Q: The target is argininosuccinate lyase from Acetobacteraceae, possibly one domain of it: MRRRRLAILATAMLLSPLAAGGAQAQSRLDFSLANSTGYEINEVYVSPTSADAWGSDVLGQDTLPAGRATGIRFNPAASTCRWDMKVVYADGDTSEWRNLDLCRISRITLFWNRQAGTTRAVTE

The starting nanobody, numbered sequentially, is: EVQLVESGGGLVQTGGSLRLSCTASGSILRFFLMGWYRQVPGTQYELVAGILSSGITVYEDSVKGRFTISRDNAKNTLYLQMNSLKPEDTGMYYCAGMSDETLPFSWGQGTQVTVSS

This is the structural model for those sequences.
């Protein structure tokens, strides 16, 4: 039988770890992207309208399933209001919107337009 | 989590009308998007009508001019007025809402609409 040795409990009055304001500063450009198309969205791209190239897929390795929404976050130092957006569906089909005023838009909701065979975006 | 309960489905003749109701267990103001979806035999769910928190409405092309979505915030109820019904409108109709980008759609249990010729 091993006897338990008594450990001296030092009651240290520890200050809780100061979580210096852990939230990243919000950008005015941030918006919610809601997928009401009925189709899974594999990739989302946003870029300044003045840029002539798409950046990285802002979903990363994730997708945006039908019936879900996600936050699109921007570097708070970004200073321009006009941005382009592209979405890519699982079947490779795409939809694009140019010159979106992200300084005034807080949500974009995507719907399927059966008549046009394209995605409709509604901004708010 | 808010519960959604549909009512107002039934059997109706071609050309008839029905009004669907969707009552929420809490405030519908939490939803930035509410809508009616239908499932028809052999197909996936499709949007019938949607309403955004701004009041903007969206309709499937085949129902535009015949169906009207509306909401009563005081009663926490979403409505679908269905006029000039056709057999093609037959299906299970679901109320759905999106309240938070971290949560999936909230769905009701559905209400059956059957349109006889």
């Amino acid at each position: 039988m091993r006897r338990r040795r008594l450990a001296i409990l030092a009651t240290a009055m520890l200050l809780s770890p100061l979580a210096a304001g852990g939230a990243q500063a919000q950008s005015r450009l941030d918006f919610s992207l809601a997928n009401s198309t009925g189709y899974e969205i594999n990739e989302v791209y946003v870029s300044p309208t003045s840029a002539d190239a798409w950046g990285s897929d802002v979903l990363g390795q994730d997708t945006l399933p039908a019936g879900r929404a996600t936050g699109i976050r921007f570097n708070p130092a970004a200073s321009t209001c006009r941005w382009d957006m592209k979405v890519v569906y699982a079947d490779g089909d795409t939809s694009e919107w140019r010159n979106l005023d992200l300084c005034r838009i807080s949500r974009i909701t995507l719907f399927w337009n059966r008549q046009a065979g394209t995605t409709r975006a509604v901004t708010e | 989590e808010v519960q959604l309960v549909e009512s107002g489905g039934g059997l109706v003749q071609t050309g008839g009308s029905l009004r669907l109701s969707c009552t929420a267990s809490g405030s519908i103001l939490r939803f930035f998007l509410m809508g009616w979806y239908r499932q028809v035999p052999g197909t996936q769910y499709e949007l019938v009508a949607g309403i955004l928190s701004s009041g903007i409405t969206v309709y499937e092309d085949s129902v535009k001019g015949r169906f009207t979505i509306s909401r009563d915030n005081a009663k926490n109820t979403l409505y679908l007025q269905m006029n000039s019904l056709k057999p093609e409108d037959t299906g299970m109709y679901y109320c759905a809402g999106m309240s938070d980008e971290t949560l999936p759609f909230s769905w009701g249990q559905g209400t059956q609409v059957t349109v006889s010729s």

A: All structures and binding outcomes here come from computation, not experiment.

Q: The first trial combines F31L and F105M. In CDR1, F31 has no steady contact; in CDR3, F105 packs against target G67, with a backbone hydrogen bond. Claim: the variant is a better predicted binder than the starting design. Agree or disagree?

A: Agree, it is predicted to bind better and becomes the parent. L31 also lacks steady contact, M105 keeps both interactions, and binder S53 gains a hydrogen bond to target R107. Neither mutation can be credited alone.

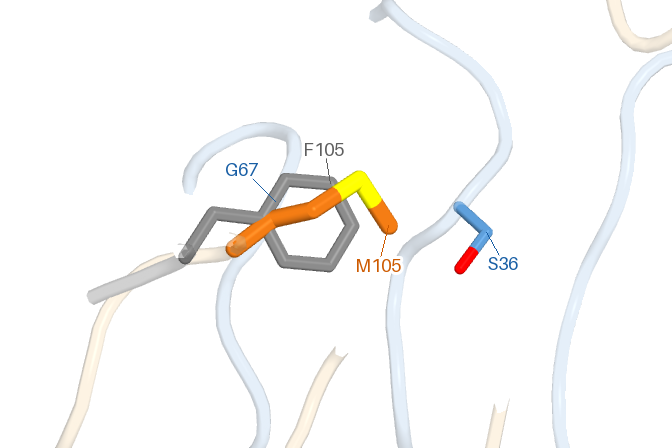
F105M beside target S36 and G67, with the old side chain gray, the new one orange and target residues blue. Only one of the repeated predictions is pictured each time, with dashes for its possible hydrogen bonds; the text follows the consensus of the predictions, so the two can differ.

Q: Next come F32Y and E101M. In CDR1, F32 lies against target A34 and R107. In CDR3, E101 touches target A69 and T70, hydrogen-bonds to G71's backbone and forms a salt bridge with R73. Assess whether the pair damages binding.

A: It does; predicted binding suffers badly. Y32 loses A34, and M101 keeps only its packing. Methionine cannot replace a carboxylate's polar bonds, though either mutation could be responsible.

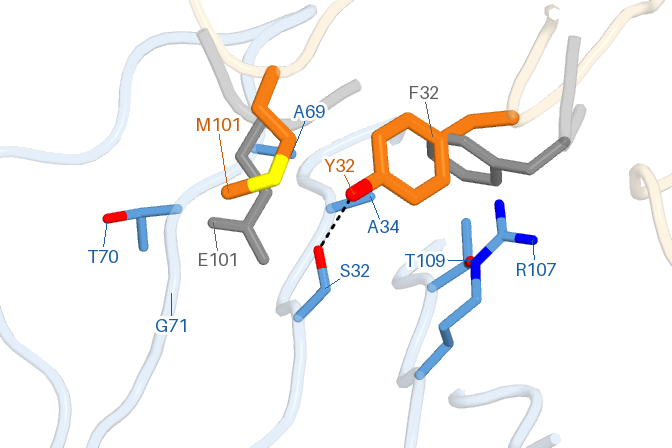
F32Y and E101M near target A34, A69, T70 and R107.

Q: At those same positions, with the same parent contacts, do F32Q and E101D weaken binding?

A: Yes, greatly, in the prediction. No reliable binding pose emerges, so new contacts are unknown. Removing the aromatic ring and shortening the acid could both contribute.

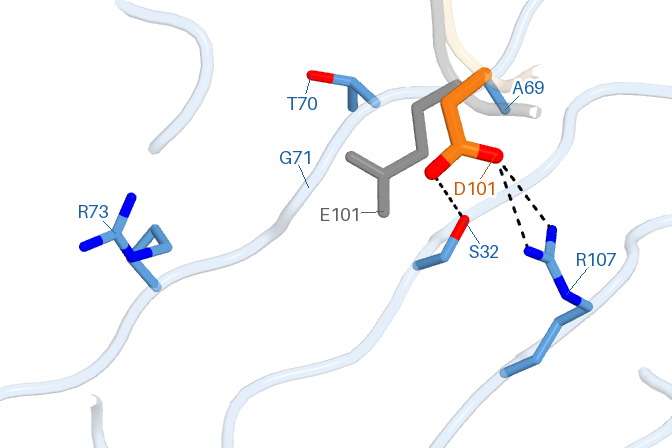
E101D with target A69, T70, G71 and R73.

Q: What's the verdict on E101D with V58I? In CDR2, V58 rests on target F111 and R120.

A: Unfavorable, with weaker predicted binding. I58 touches F111 and V122, while D101 keeps only A69, and binder S53 loses its bond to R107. Aspartate may be too short to reach G71 and R73, but its effect isn't isolated.

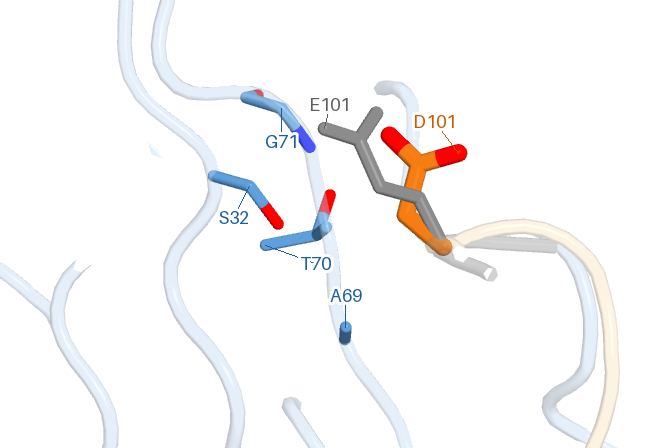
E101D near target A69, T70 and G71, with the old binder overlaid on the new pose.

Q: F32I replaces the ring on target A34 and R107, while L52N replaces a CDR2 leucine touching target T109, V122 and E124. Claim: this variant binds better than the parent. Agree or disagree?

A: Disagree; it is predicted to bind far worse. Its placement is too uncertain to read contacts from. Plausibly isoleucine covers less surface than phenylalanine, and polar asparagine suits V122 poorly.

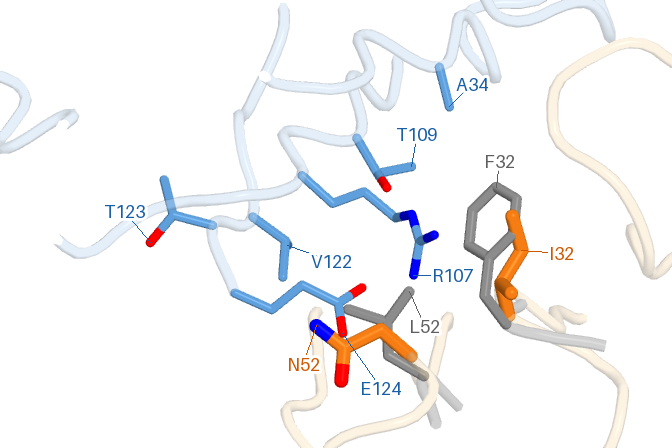
F32I and L52N among target A34, R107, T109, V122 and E124.

Q: In CDR3, P104 sits against target R68. Assess whether P104K damages binding.

A: It doesn't; predicted binding improves, and this becomes the parent. K104 still touches R68, but its neighbors change. Binder D100 gains a salt bridge to target R107, and binder L103 packs against A69 and bonds to its backbone. Binder E101 leaves A69 and T70, and S53 releases R107. Lysine beside arginine offers no charge attraction, so the likelier benefit is that removing proline lets the loop settle differently.

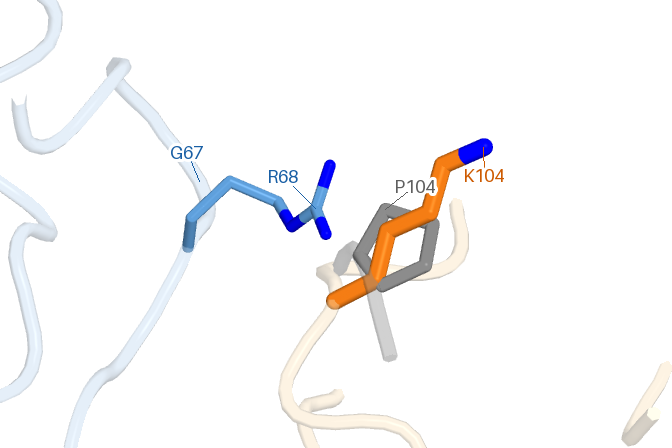
P104K beside target G67 and R68.

Q: V58 contacts target F111 and R120, and M105 lies against G67, bonded to its backbone. Do V58W and M105H weaken binding?

A: Yes, they are predicted to weaken it sharply. H105 preserves the G67 interactions. W58 keeps F111 but trades R120 for W112 and N113, while binder L33 and D61 add contacts. Tryptophan's bulk may shift the fit, although histidine could also be costly.

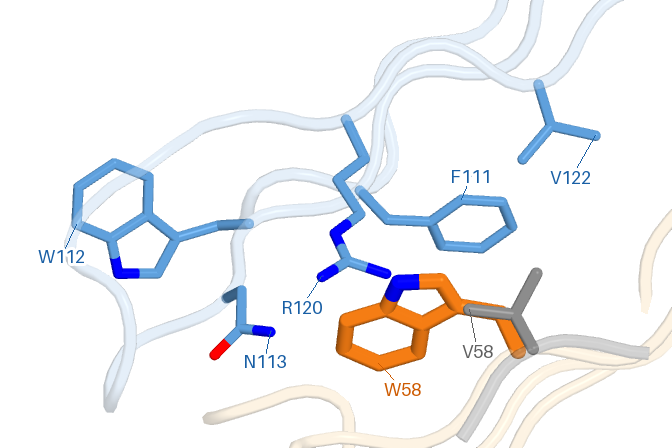
V58W with target F111, W112, N113, R120 and V122.

Q: What's the verdict on F32L with L33A? These CDR1 neighbors cover target A34 and R107, and target F111, respectively.

A: Strongly unfavorable, with much weaker predicted binding. There is no dependable pose to inspect. Shrinking two adjacent hydrophobic side chains probably removes too much packing.

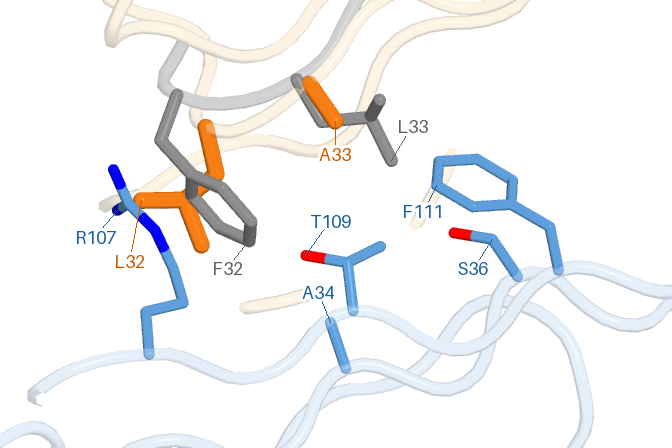
F32L and L33A near target A34, R107 and F111.

Q: In CDR3, L103 touches target A69, and its backbone hydrogen-bonds to R68 and A69. Claim: L103M binds better than the parent. Agree or disagree?

A: Disagree; predicted binding is about equal, so the parent stays. M103 keeps both A69 interactions, adds T70 and loses the R68 bond. The retained backbone pairing may matter more than the exact side chain.

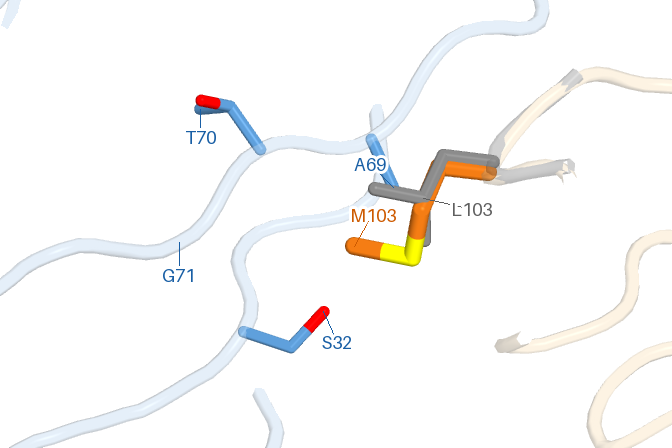
L103M beside target A69, T70 and G71.

Q: F32Q returns, now with D100W in CDR3. Both old residues meet target R107, F32 by packing and D100 by a salt bridge. Assess whether this damages binding.

A: It does; computed binding suffers. Q32 only grazes target S32, A34 and R107. W100 lies against R107 without the charge pairing, and binder L33 loses F111. New contacts from binder S62 and M98 apparently don't compensate.

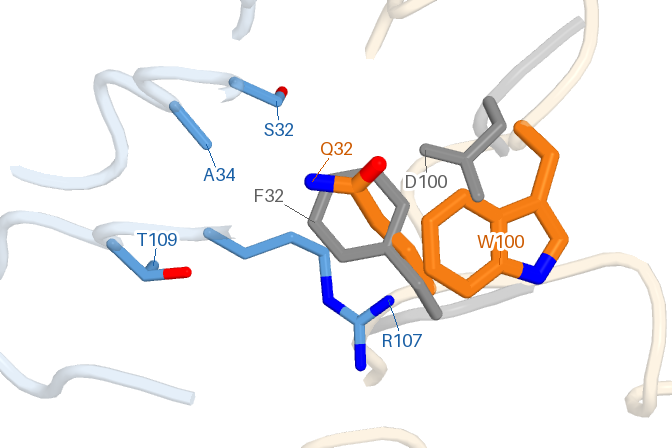
F32Q and D100W around target S32, A34 and R107.

Q: Does F32E alone, replacing the ring on target A34 and R107 with an acid, weaken binding?

A: Yes, the prediction is weaker. E32 merely brushes target S32, A34, A69 and R107, forming no salt bridge, and binder D100 loses its own. Binder S53 and S54 gain hydrogen bonds, yet this single mutation suggests the site favors a broad nonpolar face over an opposite charge.

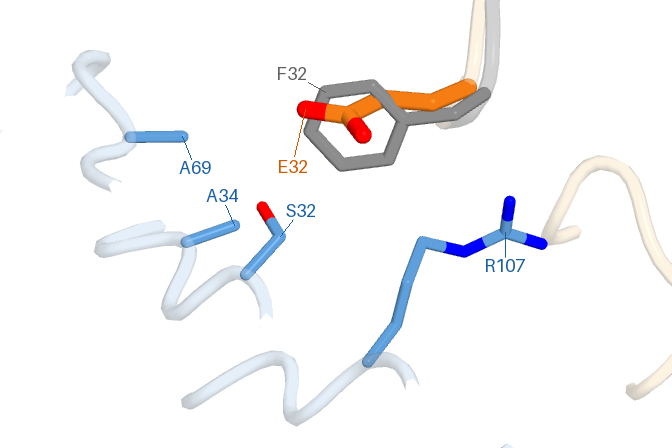
F32E near target S32, A34, A69 and R107, with the old binder overlaid on the new pose.

Q: What's the verdict on D100E with K104Y? D100 pairs with target R107, and K104 rests against R68.

A: Unfavorable; predicted binding drops. Both interactions survive, so the direct contacts don't explain it. Framework K64 in the binder now approaches target R120, and those like charges may contribute.

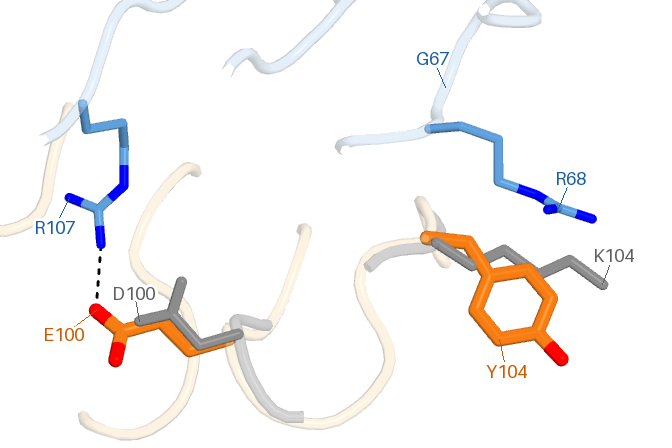
D100E and K104Y with target G67, R68 and R107.

Q: L103Y puts a ring where leucine touches target A69 and bonds to R68 and A69. Claim: it binds better than the parent. Agree or disagree?

A: Disagree; it's about equal in the prediction and isn't carried forward. Y103 retains those interactions and adds T70. Binder D100 loses its salt bridge, perhaps offset by binder S62 bonding to Q115 and M98 reaching A34. Position 103 seems to accept different large side chains.

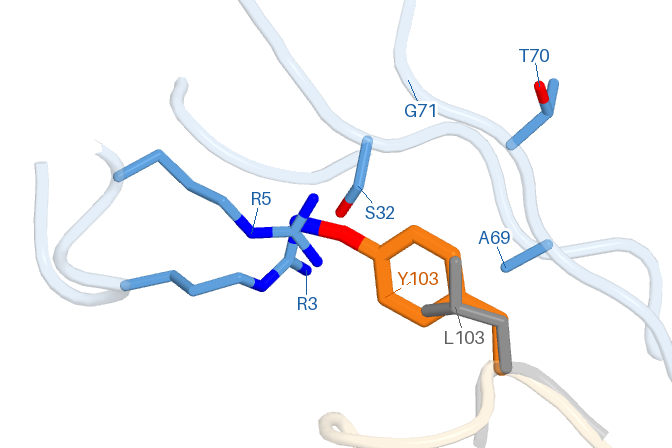
L103Y near target S32, A69, T70 and G71.

Q: Now L103Y is joined by F32Y, adding a hydroxyl to the ring on target A34 and R107. Assess whether the pair damages binding.

A: It does; modelled binding suffers. Y103 behaves as before, while Y32 keeps both contacts and hydrogen-bonds to target S32. Binder I56 loses V122, and D100's salt bridge is again absent. Since L103Y alone is neutral, F32Y is the likely cause, perhaps because accommodating the hydroxyl shifts the fit.

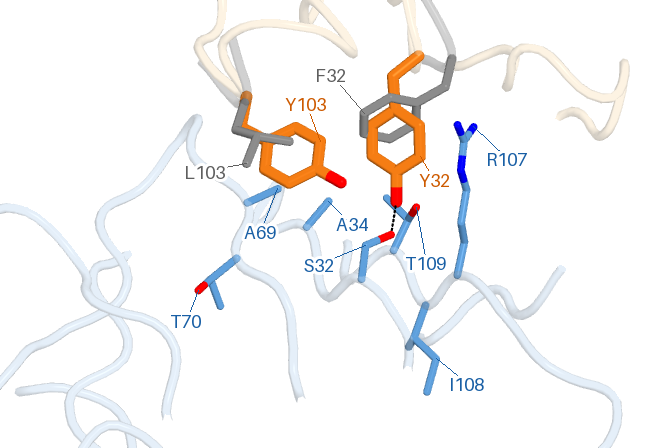
F32Y and L103Y among target S32, A34, A69, T70 and R107.

Q: L33 rests on target F111, and L103 on A69, with backbone bonds to R68 and A69. Do L33N and L103G weaken binding?

A: Yes, predicted binding falls steeply. N33 trades F111 for packing and a hydrogen bond with target T109, and G103 keeps only the A69 backbone bond. Binder F32 loses A34, I56 loses V122, and D100 loses its salt bridge. Lost hydrophobic contact and a floppier loop could both contribute.

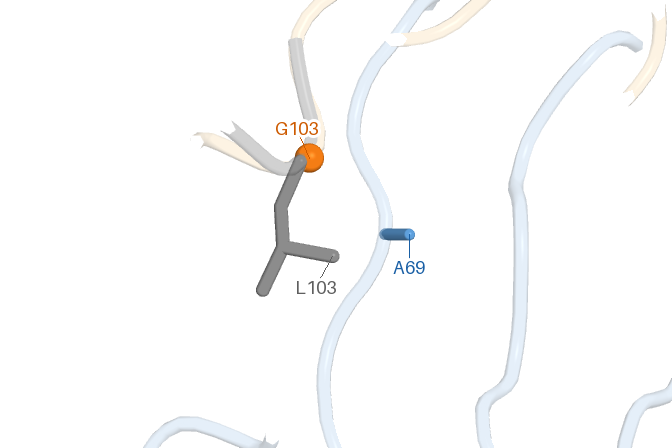
L103G beside target A69.

Q: Which design is best overall?

A: The one carrying F31L, P104K and F105M. It is predicted to bind far better than the starting design, with moderate confidence in its interface: EVQLVESGGGLVQTGGSLRLSCTASGSILRLFLMGWYRQVPGTQYELVAGILSSGITVYEDSVKGRFTISRDNAKNTLYLQMNSLKPEDTGMYYCAGMSDETLKMSWGQGTQVTVSS

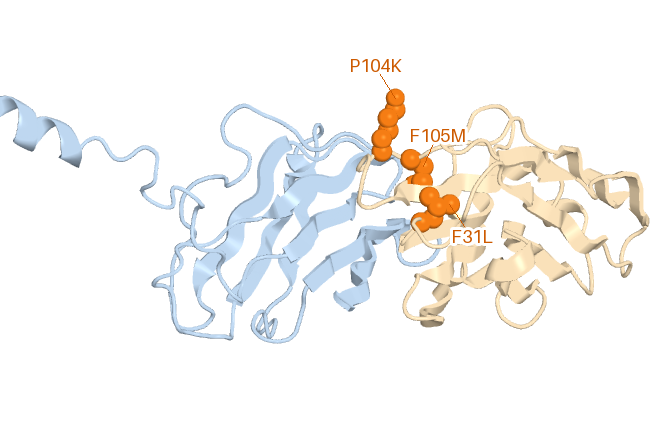
The final complex, with the target pale blue, the binder pale orange and side chains that differ from the start as orange spheres.

Q: What does this target want from a binder?

A: The predictions favor phenylalanine at binder position 32, against target A34 and R107. Every variant replacing it fares worse, though only F32E is tested alone. They also favor keeping hydrophobic L33, L47 and V58 on target F111, and L52 and I56 on V122, with S54 bonding to E124. That support comes from contacts and paired mutations only.

In CDR3, they favor backbone pairing from binder positions 103 and 105 to target A69 and G67, with lysine rather than proline between them. Leucine, methionine and tyrosine serve about equally at 103. D100's salt bridge to target R107 accompanies the best design but appears dispensable.

Avoid replacing F32, and be wary of small or polar residues at 33 and 52, tryptophan at 58 and glycine at 103. An extra hydrogen bond or contact doesn't by itself improve predicted binding.